# Reading the interface between a minibinder and HypA

The most distinctive residue of this site is the methionine that begins the target chain, with its flexible, hydrophobic side chain just ahead of a helix. The target is the hydrogenase maturation factor HypA from Planctomycetota, and its partner is a 92-residue minibinder.

Target sequence: MHELSIALSILDMAEEEAERRGGRIVAVHLKLGPLSGVVARALASAYEMAREGTPLDQAELVIEEVPIVAYCATCDVEHLPDAFDLRCPGCGAPTPTIRGGRELEIVALEIVS

Starting binder sequence: QNYEVLEVRPIEPLKGGEYVLLVKVKANLQPEYEKLGGSGSRISLESLIIMLRRTESPRSKKTLKRILFNFLKENYGFSDKEAEEFVKEVAQ

Backbone model:
Amino acid sequence: MHELSIALSILDMAEEEAERRGGRIVAVHLKLGPLSGVVARALASAYEMAREGTPLDQAELVIEEVPIVAYCATCDVEHLPDAFDLRCPGCGAPTPTIRGGRELEIVALEIVS
Amino acid sequence: QNYEVLEVRPIEPLKGGEYVLLVKVKANLQPEYEKLGGSGSRISLESLIIMLRRTESPRSKKTLKRILFNFLKENYGFSDKEAEEFVKEVAQ
């Protein structure tokens, strides 16, 4: 039920913003990281179910899946670990500090006004 | 609602003087989603009732009532009247 709850929150916020502007939502843009605990296909399915019969019935959910970003404190750089290989490609040091990949965020709405 | 509008700009003109507006926001949904494990949990009668009772947003309640109504008909064979009465009672 987590995905349905998230979908309801998306619709509620989008509808509120559209009402504030006197417009209608045509798209919602979301960033989703693999460490968010949310599966993109499950969220998309929940969104389709939740939007039915609402003013947002035709509003597209655009999910941008973003990568895990790890930080190497030794080199002071970030890297994109392949297959959760949390080692710095430059120096080989462990990179347990995660700076990206937990995203579960609405980043934009497209509104016809 | 817990979001912030960062930027608003037109991205596409439409006929009749309308525009498609891009409204950039900052809206972290993680506070709404608490990690309990088990993404993709199955929709069940009990979970829908719990969500409906916990939800305060009128818009979300309306959507959940519709979802529960359809769920009762599709999975428990309720008539429209039976489903409507059940949803009304549990939404109190």

At the start, the binder's second strand pairs with a strand near the target's C terminus, while its helices gather around the target's first helix. Each round alters the working design, meaning the best variant so far, and is judged against it. All structures and binding outcomes here are a model's predictions, not measurements.

## Round 1: G37K/S39L

The predicted binding outcome for G37K/S39L, compared with the starting design, is a gain. Both positions lie near the end of binder helix 1. K37 only grazes target H2, as the glycine does, whereas L39 rests against target M1, where the serine has no lasting contact.

The adjoining binder loop also engages: G40 forms backbone hydrogen bonds with target M1 and H2, and S41 bonds to target E3. Binder Y33 loses its contact with target L104. Leucine plausibly helps settle the target's N terminus against the loop, but the changes arrive together, so neither can take the credit alone. Both enter the working design.

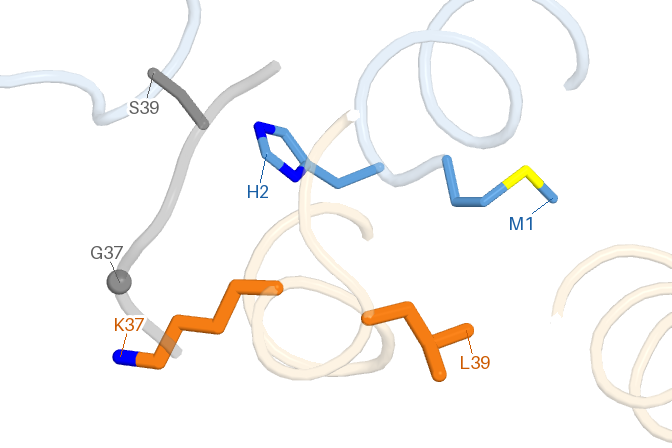
G37K/S39L near target M1 and H2, with the old binder laid onto the new pose, old side chains in gray, new ones in orange and target residues in blue. Each close-up shows one of several predicted models, with close polar atoms joined by dashes; the text counts only contacts that most of the models share.

## Round 2: T63I

T63I, in binder helix 3, has a neutral influence on predicted binding. Threonine sits against target L8 and A50, and isoleucine keeps both contacts while reaching target T54. The two side chains share a β-branched shape, which may matter more here than the hydroxyl. The working design keeps T63.

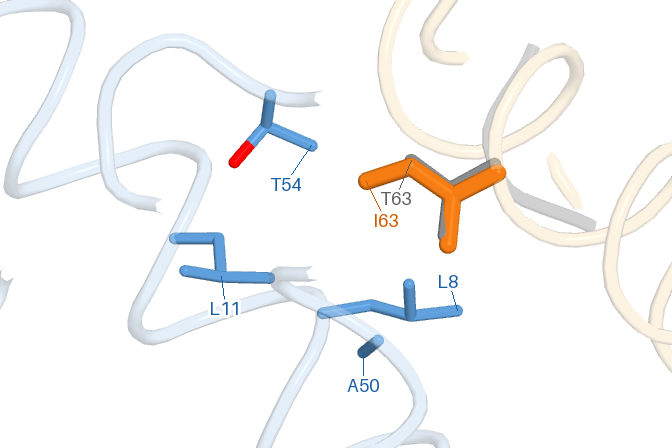
T63I beside target L8, L11, A50 and T54.

## Round 3: E32V

In mutant E32V, modelled binding is preserved. The glutamate in binder helix 1 hydrogen-bonds to target S5 and S9. Valine cannot make those bonds, but lies against both serines and target I6. Nonpolar contact appears to compensate for the lost polar interactions, and without a clear advantage the change is set aside.

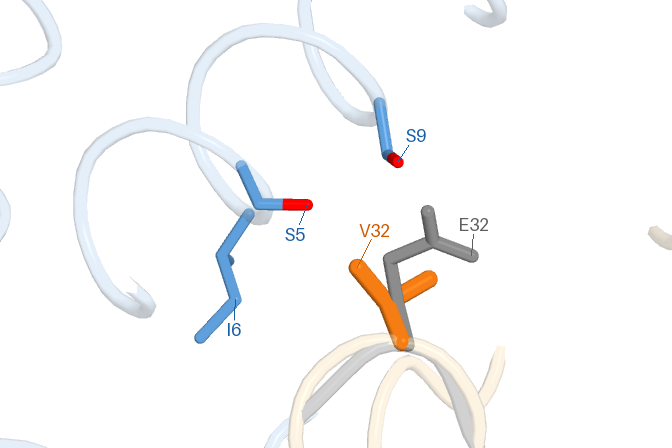
E32V facing target S5, I6 and S9.

## Round 4: G40L

For binding to the target, G40L is predicted to be strongly detrimental. This binder loop glycine bonds through its backbone to target M1 and H2. With leucine, the model cannot place the binder reliably, so there are no new contacts to interpret. Glycine permits backbone angles and close approaches that other residues resist, and the loop may need either. G40 stays.

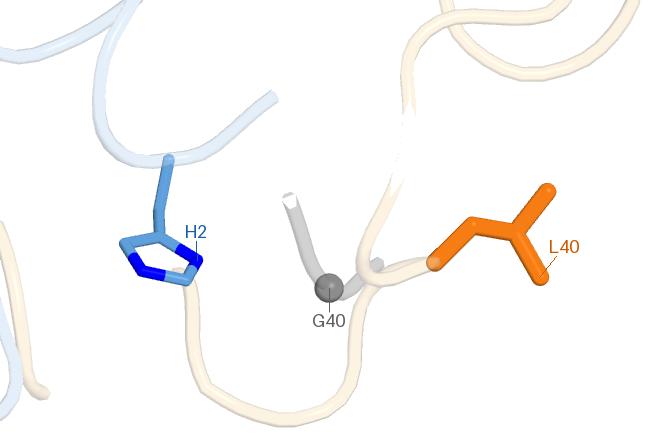
G40L near target H2, with the variant laid onto the earlier design's pose.

## Round 5: L36Y

Against the working design, the computed outcome for L36Y is a gain. Leucine and tyrosine at this position in binder helix 1 both contact target H2 and S5, and nearby binder E32 now also presses against target S5.

Since position 36 keeps its partners, the contacts explain little. A broad aromatic ring may cover the histidine and the adjacent helix surface better than a branched aliphatic chain does. Y36 is carried forward.

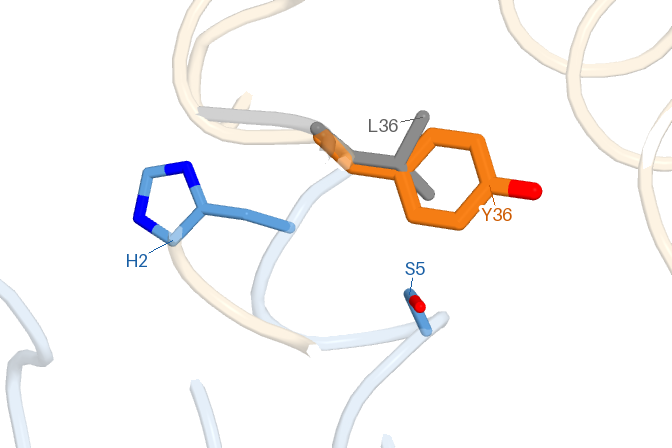
L36Y alongside target H2 and S5.

## Round 6: R59L

R59L, in binder helix 3, strongly disfavors binding in the model. Arginine forms salt bridges with target D12, E15 and E19, an acidic stripe along one helix face. The leucine variant yields no trustworthy arrangement of the complex. Arginine's long side chain and spread-out positive charge suit such a cluster of carboxylates, so losing that pairing is the likely cause. R59 is retained.

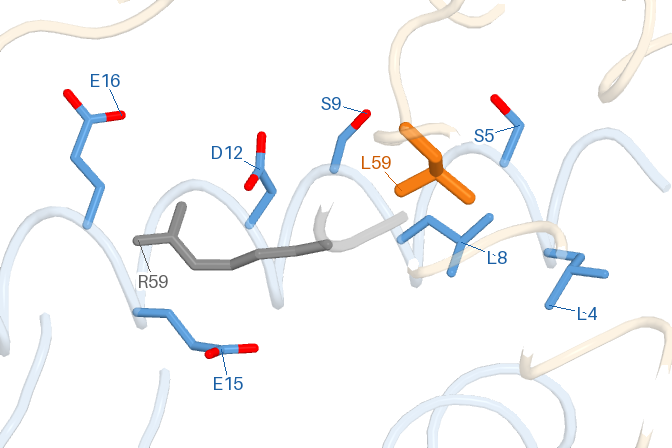
R59L laid onto the earlier design's pose, near target residues including L8, D12, E15 and E16.

## Round 7: Y19M

Mutant Y19M leaves predicted binding about where it is. In binder strand 2, Y19 makes a backbone hydrogen bond with target S113, while methionine only brushes target I111, V112 and S113. Binder E18 gains a salt bridge to target R24, but binder E18 and L21 lose contact with target S113, as does binder V8 with target R21. This end of the strand pairing seems to tolerate some loosening. Y19 remains.

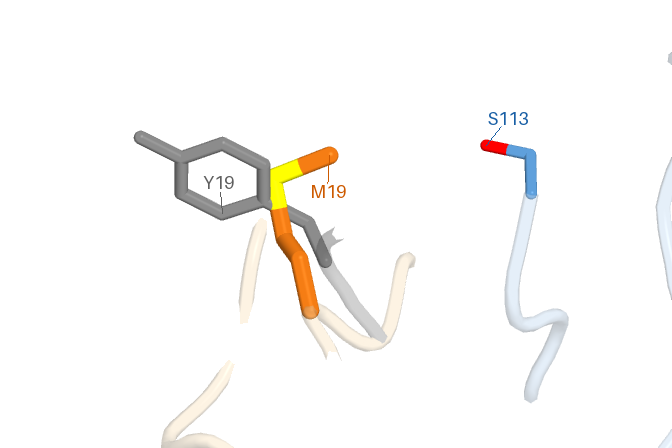
Y19M next to target S113.

## Round 8: A27T

For modelled binding, A27T is neutral. Alanine in binder strand 2 touches target I106 and pairs with it backbone to backbone. Threonine still touches that residue and bonds to its backbone, while binder Y3 loses a hydrogen bond to target R20. Threonine generally suits strands, but here it finds no additional partner and is not adopted.

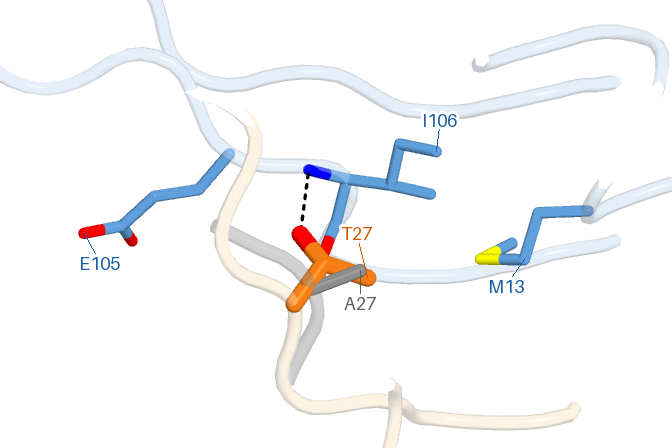
A27T among target M13, E105 and I106.

## Round 9: R66L

The predicted effect of R66L on binding is detrimental. From binder helix 3, arginine hydrogen-bonds to the backbone of target M49, A50 and E52 and forms a salt bridge with E52. A target helix gives way to a loop here, a setting that typically leaves carbonyl oxygens available to a donor.

Leucine has no side-chain donor and merely skims target E52 and G53. New contacts from binder E18 to target R24 and binder A27 to target M13 apparently fail to compensate. The working design keeps R66.

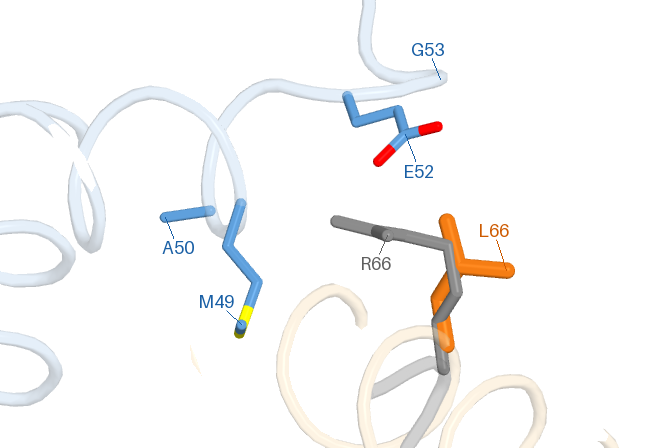
R66L beside target M49, A50, E52 and G53.

## Round 10: V20M

The computed outcome for V20M, relative to the working design, is a wash. Valine in binder strand 2 hardly reaches the target, whereas the longer methionine settles against target V26, E110 and V112. Binder E18 also trades contact with target S113 for a salt bridge to target R24. The cost of ordering a flexible side chain may cancel the added packing, and V20 stays.

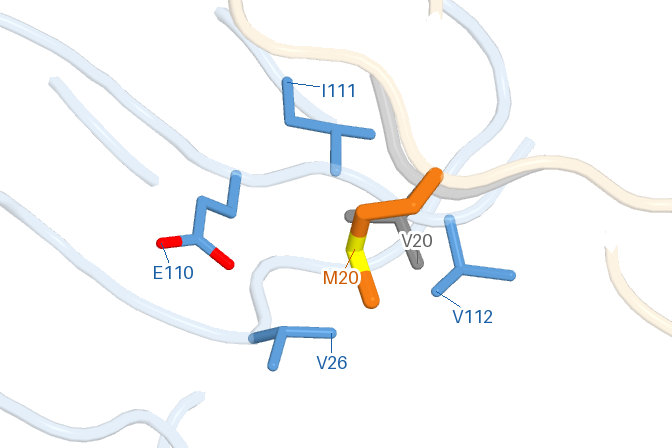
V20M facing target V26, E110, I111 and V112.

## Round 11: K26V

K26V, also in binder strand 2, has a neutral influence on expected binding. Lysine makes glancing contact with target I106, and valine is similarly peripheral to target E105 and I106. Binder V8 loses its contact with target R21. Neither side chain at position 26 seems to contribute much to the interface, and the lysine remains.

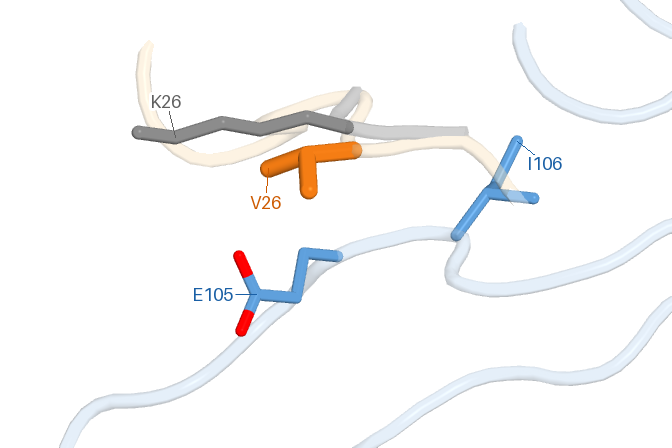
K26V near target E105 and I106.

## Round 12: I43F

With I43F, predicted binding is preserved. This binder loop isoleucine lies against target M1 and M49, and phenylalanine adds target L4. The hydrophobic patch appears to accept either a branched or an aromatic side chain without rewarding the extra bulk. I43 is kept.

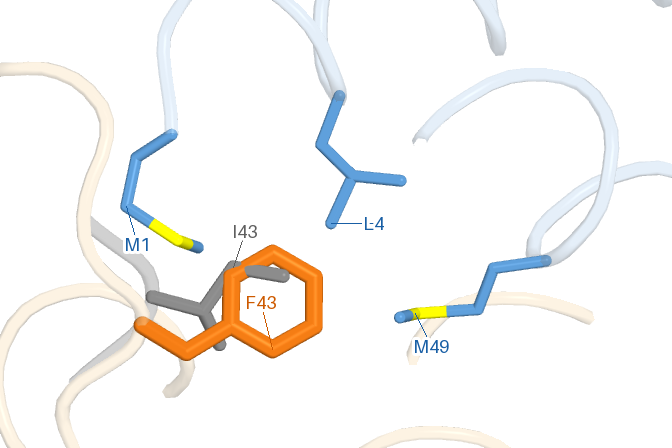
I43F among target M1, L4 and M49.

## Round 13: S47G

For binding to the target, S47G is predicted to be beneficial. Serine in binder helix 2 rests against target M1, and glycine leaves only a faint contact. Meanwhile, binder R42 gains a backbone hydrogen bond with target M1, and binder Y3 loses its bond to target R20.

Glycine usually costs helix stability, but removing the side chain may give the target's N terminus room to sit better against the binder loop. On that reading, a residue can touch the target and still be in the way. G47 joins the working design.

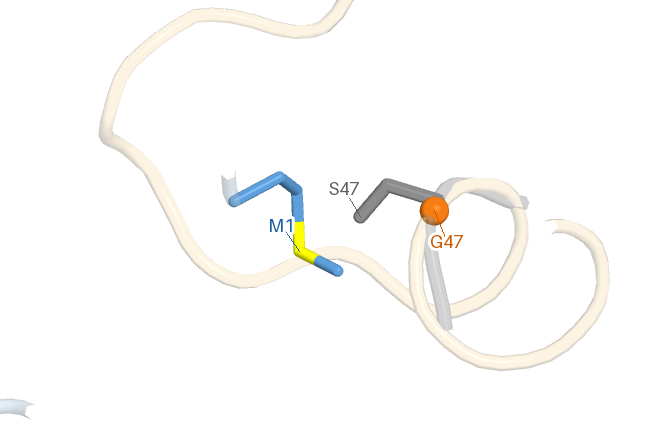
S47G next to target M1.

## Round 14: Q30M

The modelled effect of Q30M on binding is neutral. Glutamine in binder helix 1 bonds to the backbone of target R102 and leans on target L104. Methionine gives up the bond, keeps the L104 contact and adds target S36, while binder Y3 regains its bond to target R20. The exchange looks roughly even, and Q30 stays.

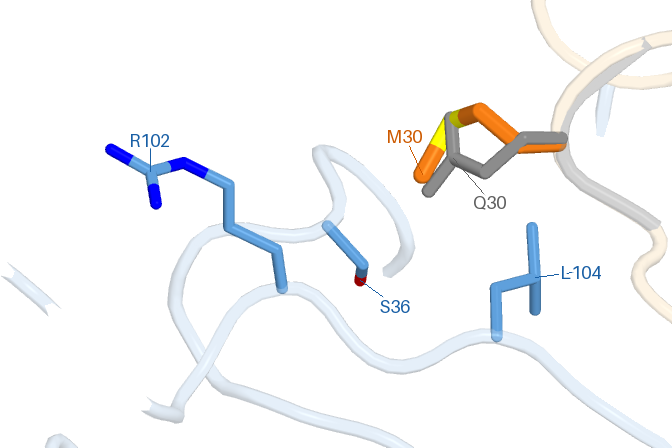
Q30M beside target S36, R102 and L104.

## Round 15: E18S

Compared with the working design, E18S is a wash for predicted binding. Glutamate in binder strand 2 lies against target V112 and S113, which the shorter serine scarcely reaches. The bond from binder Y3 to target R20 reappears here too. Side-chain contact at this edge seems dispensable, but removing it brings no clear benefit, so E18 remains.

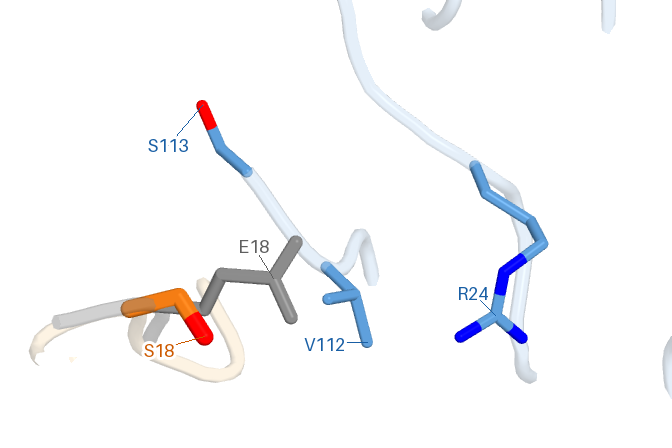
E18S near target R24, V112 and S113.

## Round 16: R59W

R59W, in binder helix 3, strongly disfavors predicted binding. The salt bridges to target D12, E15 and E19 vanish, and tryptophan lies instead against target S5, L8 and S9. Binder E32 also loses its hold on target S5 and I6. Contacts gained elsewhere, including binder I43 with target A46, do not rescue the variant.

Leucine and tryptophan differ greatly in shape, yet both fare badly, which points to the charge and hydrogen bonding of arginine as what the acidic stripe favors. R59 stays.

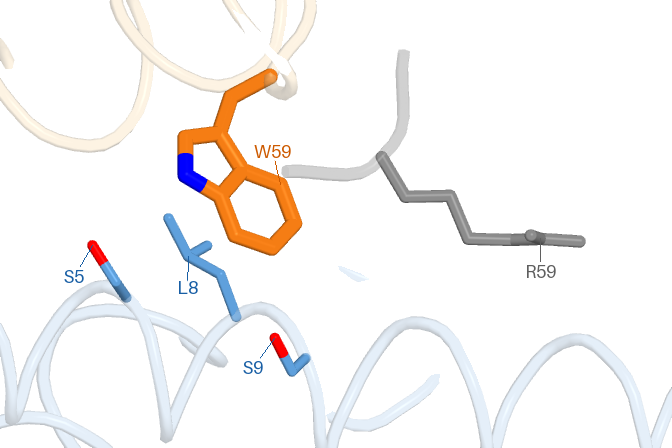
R59W near target S5, L8 and S9, with the old binder laid onto the new pose.

## Round 17: S44I/R66N

In mutant S44I/R66N, computed binding is greatly diminished. Binder loop residue S44 has only a marginal contact with target M1, while binder R66 grips the target backbone at M49, A50 and E52. The variant has no dependable modelled placement.

Asparagine can donate hydrogen bonds but lacks arginine's reach and charge, consistent with the loss for R66L. Isoleucine could also disturb the loop beside target M1, so the two effects cannot be separated. Neither change is kept.

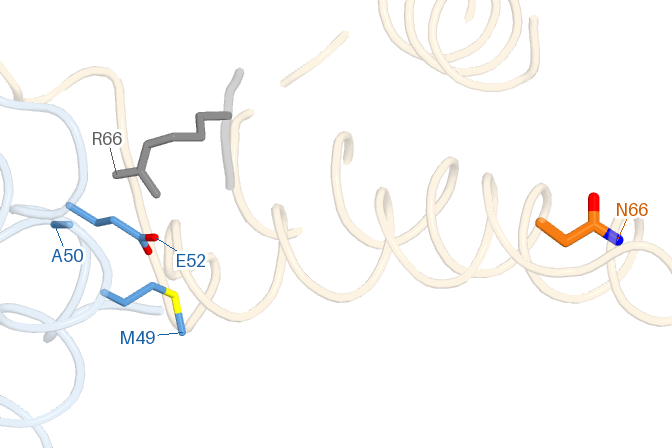
R66N near target M49, A50 and E52, with the variant laid onto the earlier design's pose.

## Round 18: I67H

For predicted binding, I67H is detrimental. Isoleucine in binder helix 3 contacts target L4 and M49, and histidine retains only M49. Binder R66 loses its bonds to the backbone of target M49 and A50, and binder R42 its bond to target M1, although binder Q30 gains one to target S36. A polar ring probably fits this hydrophobic patch poorly and unsettles the surrounding contacts. I67 is retained.

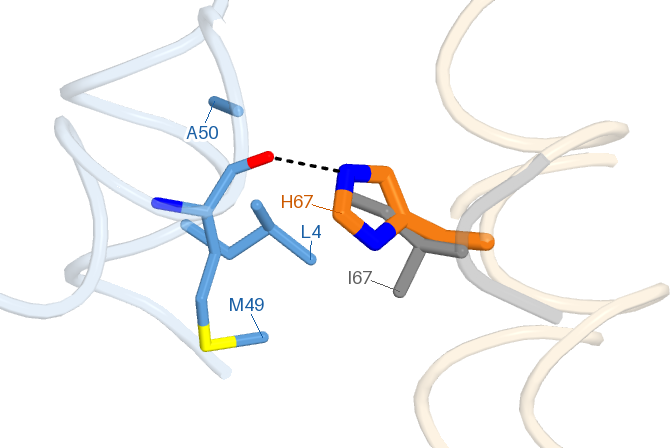
I67H facing target L4, M49 and A50.

## Round 19: L14M/M51L

The expected effect of L14M/M51L on binding is neutral. Position 14 in binder strand 1 still contacts target V112, and position 51 in binder helix 2 still contacts target M1, L4 and S5. Binder Y3 regains its bond to target R20, while binder L21 loses contact with target S113. Both swaps conserve hydrophobic character and approximate size, which likely explains the tolerance. Neither is carried forward.

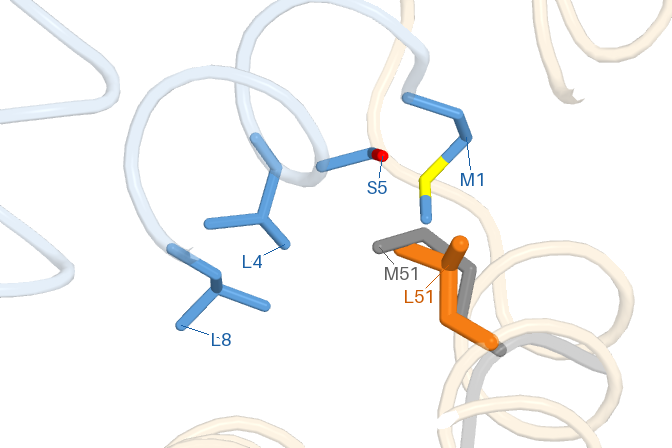
M51L among target M1, L4, S5 and L8.

## What the predictions favor

The best design overall is the working design from round 13, carrying L36Y/G37K/S39L/S47G. Its predicted binding is far better than that of the start, and its interface is modelled with confidence.

Final binder sequence: QNYEVLEVRPIEPLKGGEYVLLVKVKANLQPEYEKYKGLGSRISLEGLIIMLRRTESPRSKKTLKRILFNFLKENYGFSDKEAEEFVKEVAQ

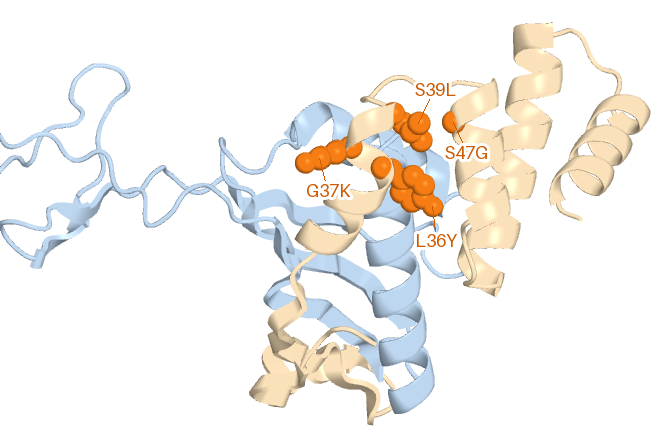
The whole final complex, with the target in pale blue, the binder in pale orange and side chains that differ from the start as orange spheres.

Around target M1 and H2, the predictions favor hydrophobic cover together with room for backbone hydrogen bonds. On the binder, that means tyrosine at 36, glycine at 40 and 47, and leucine at 39, the last tested only together with K37. Around target L4 and M49, they favor nonpolar side chains: binder positions 43 and 51 accept the hydrophobic substitutes tried, while 67 prefers isoleucine to histidine.

Binder helix 3 does best with arginine at 59, facing target D12, E15 and E19, and at 66, facing target E52 and the nearby backbone. Binder strand 2 pairs through its backbone with the target's C-terminal strand, where the side-chain changes tried make little difference.

The predictions argue against replacing either arginine with an uncharged residue, adding bulk at binder position 40, or placing a polar ring at 67. Extra contact alone, as with T63I, V20M or I43F, brings no clear predicted gain.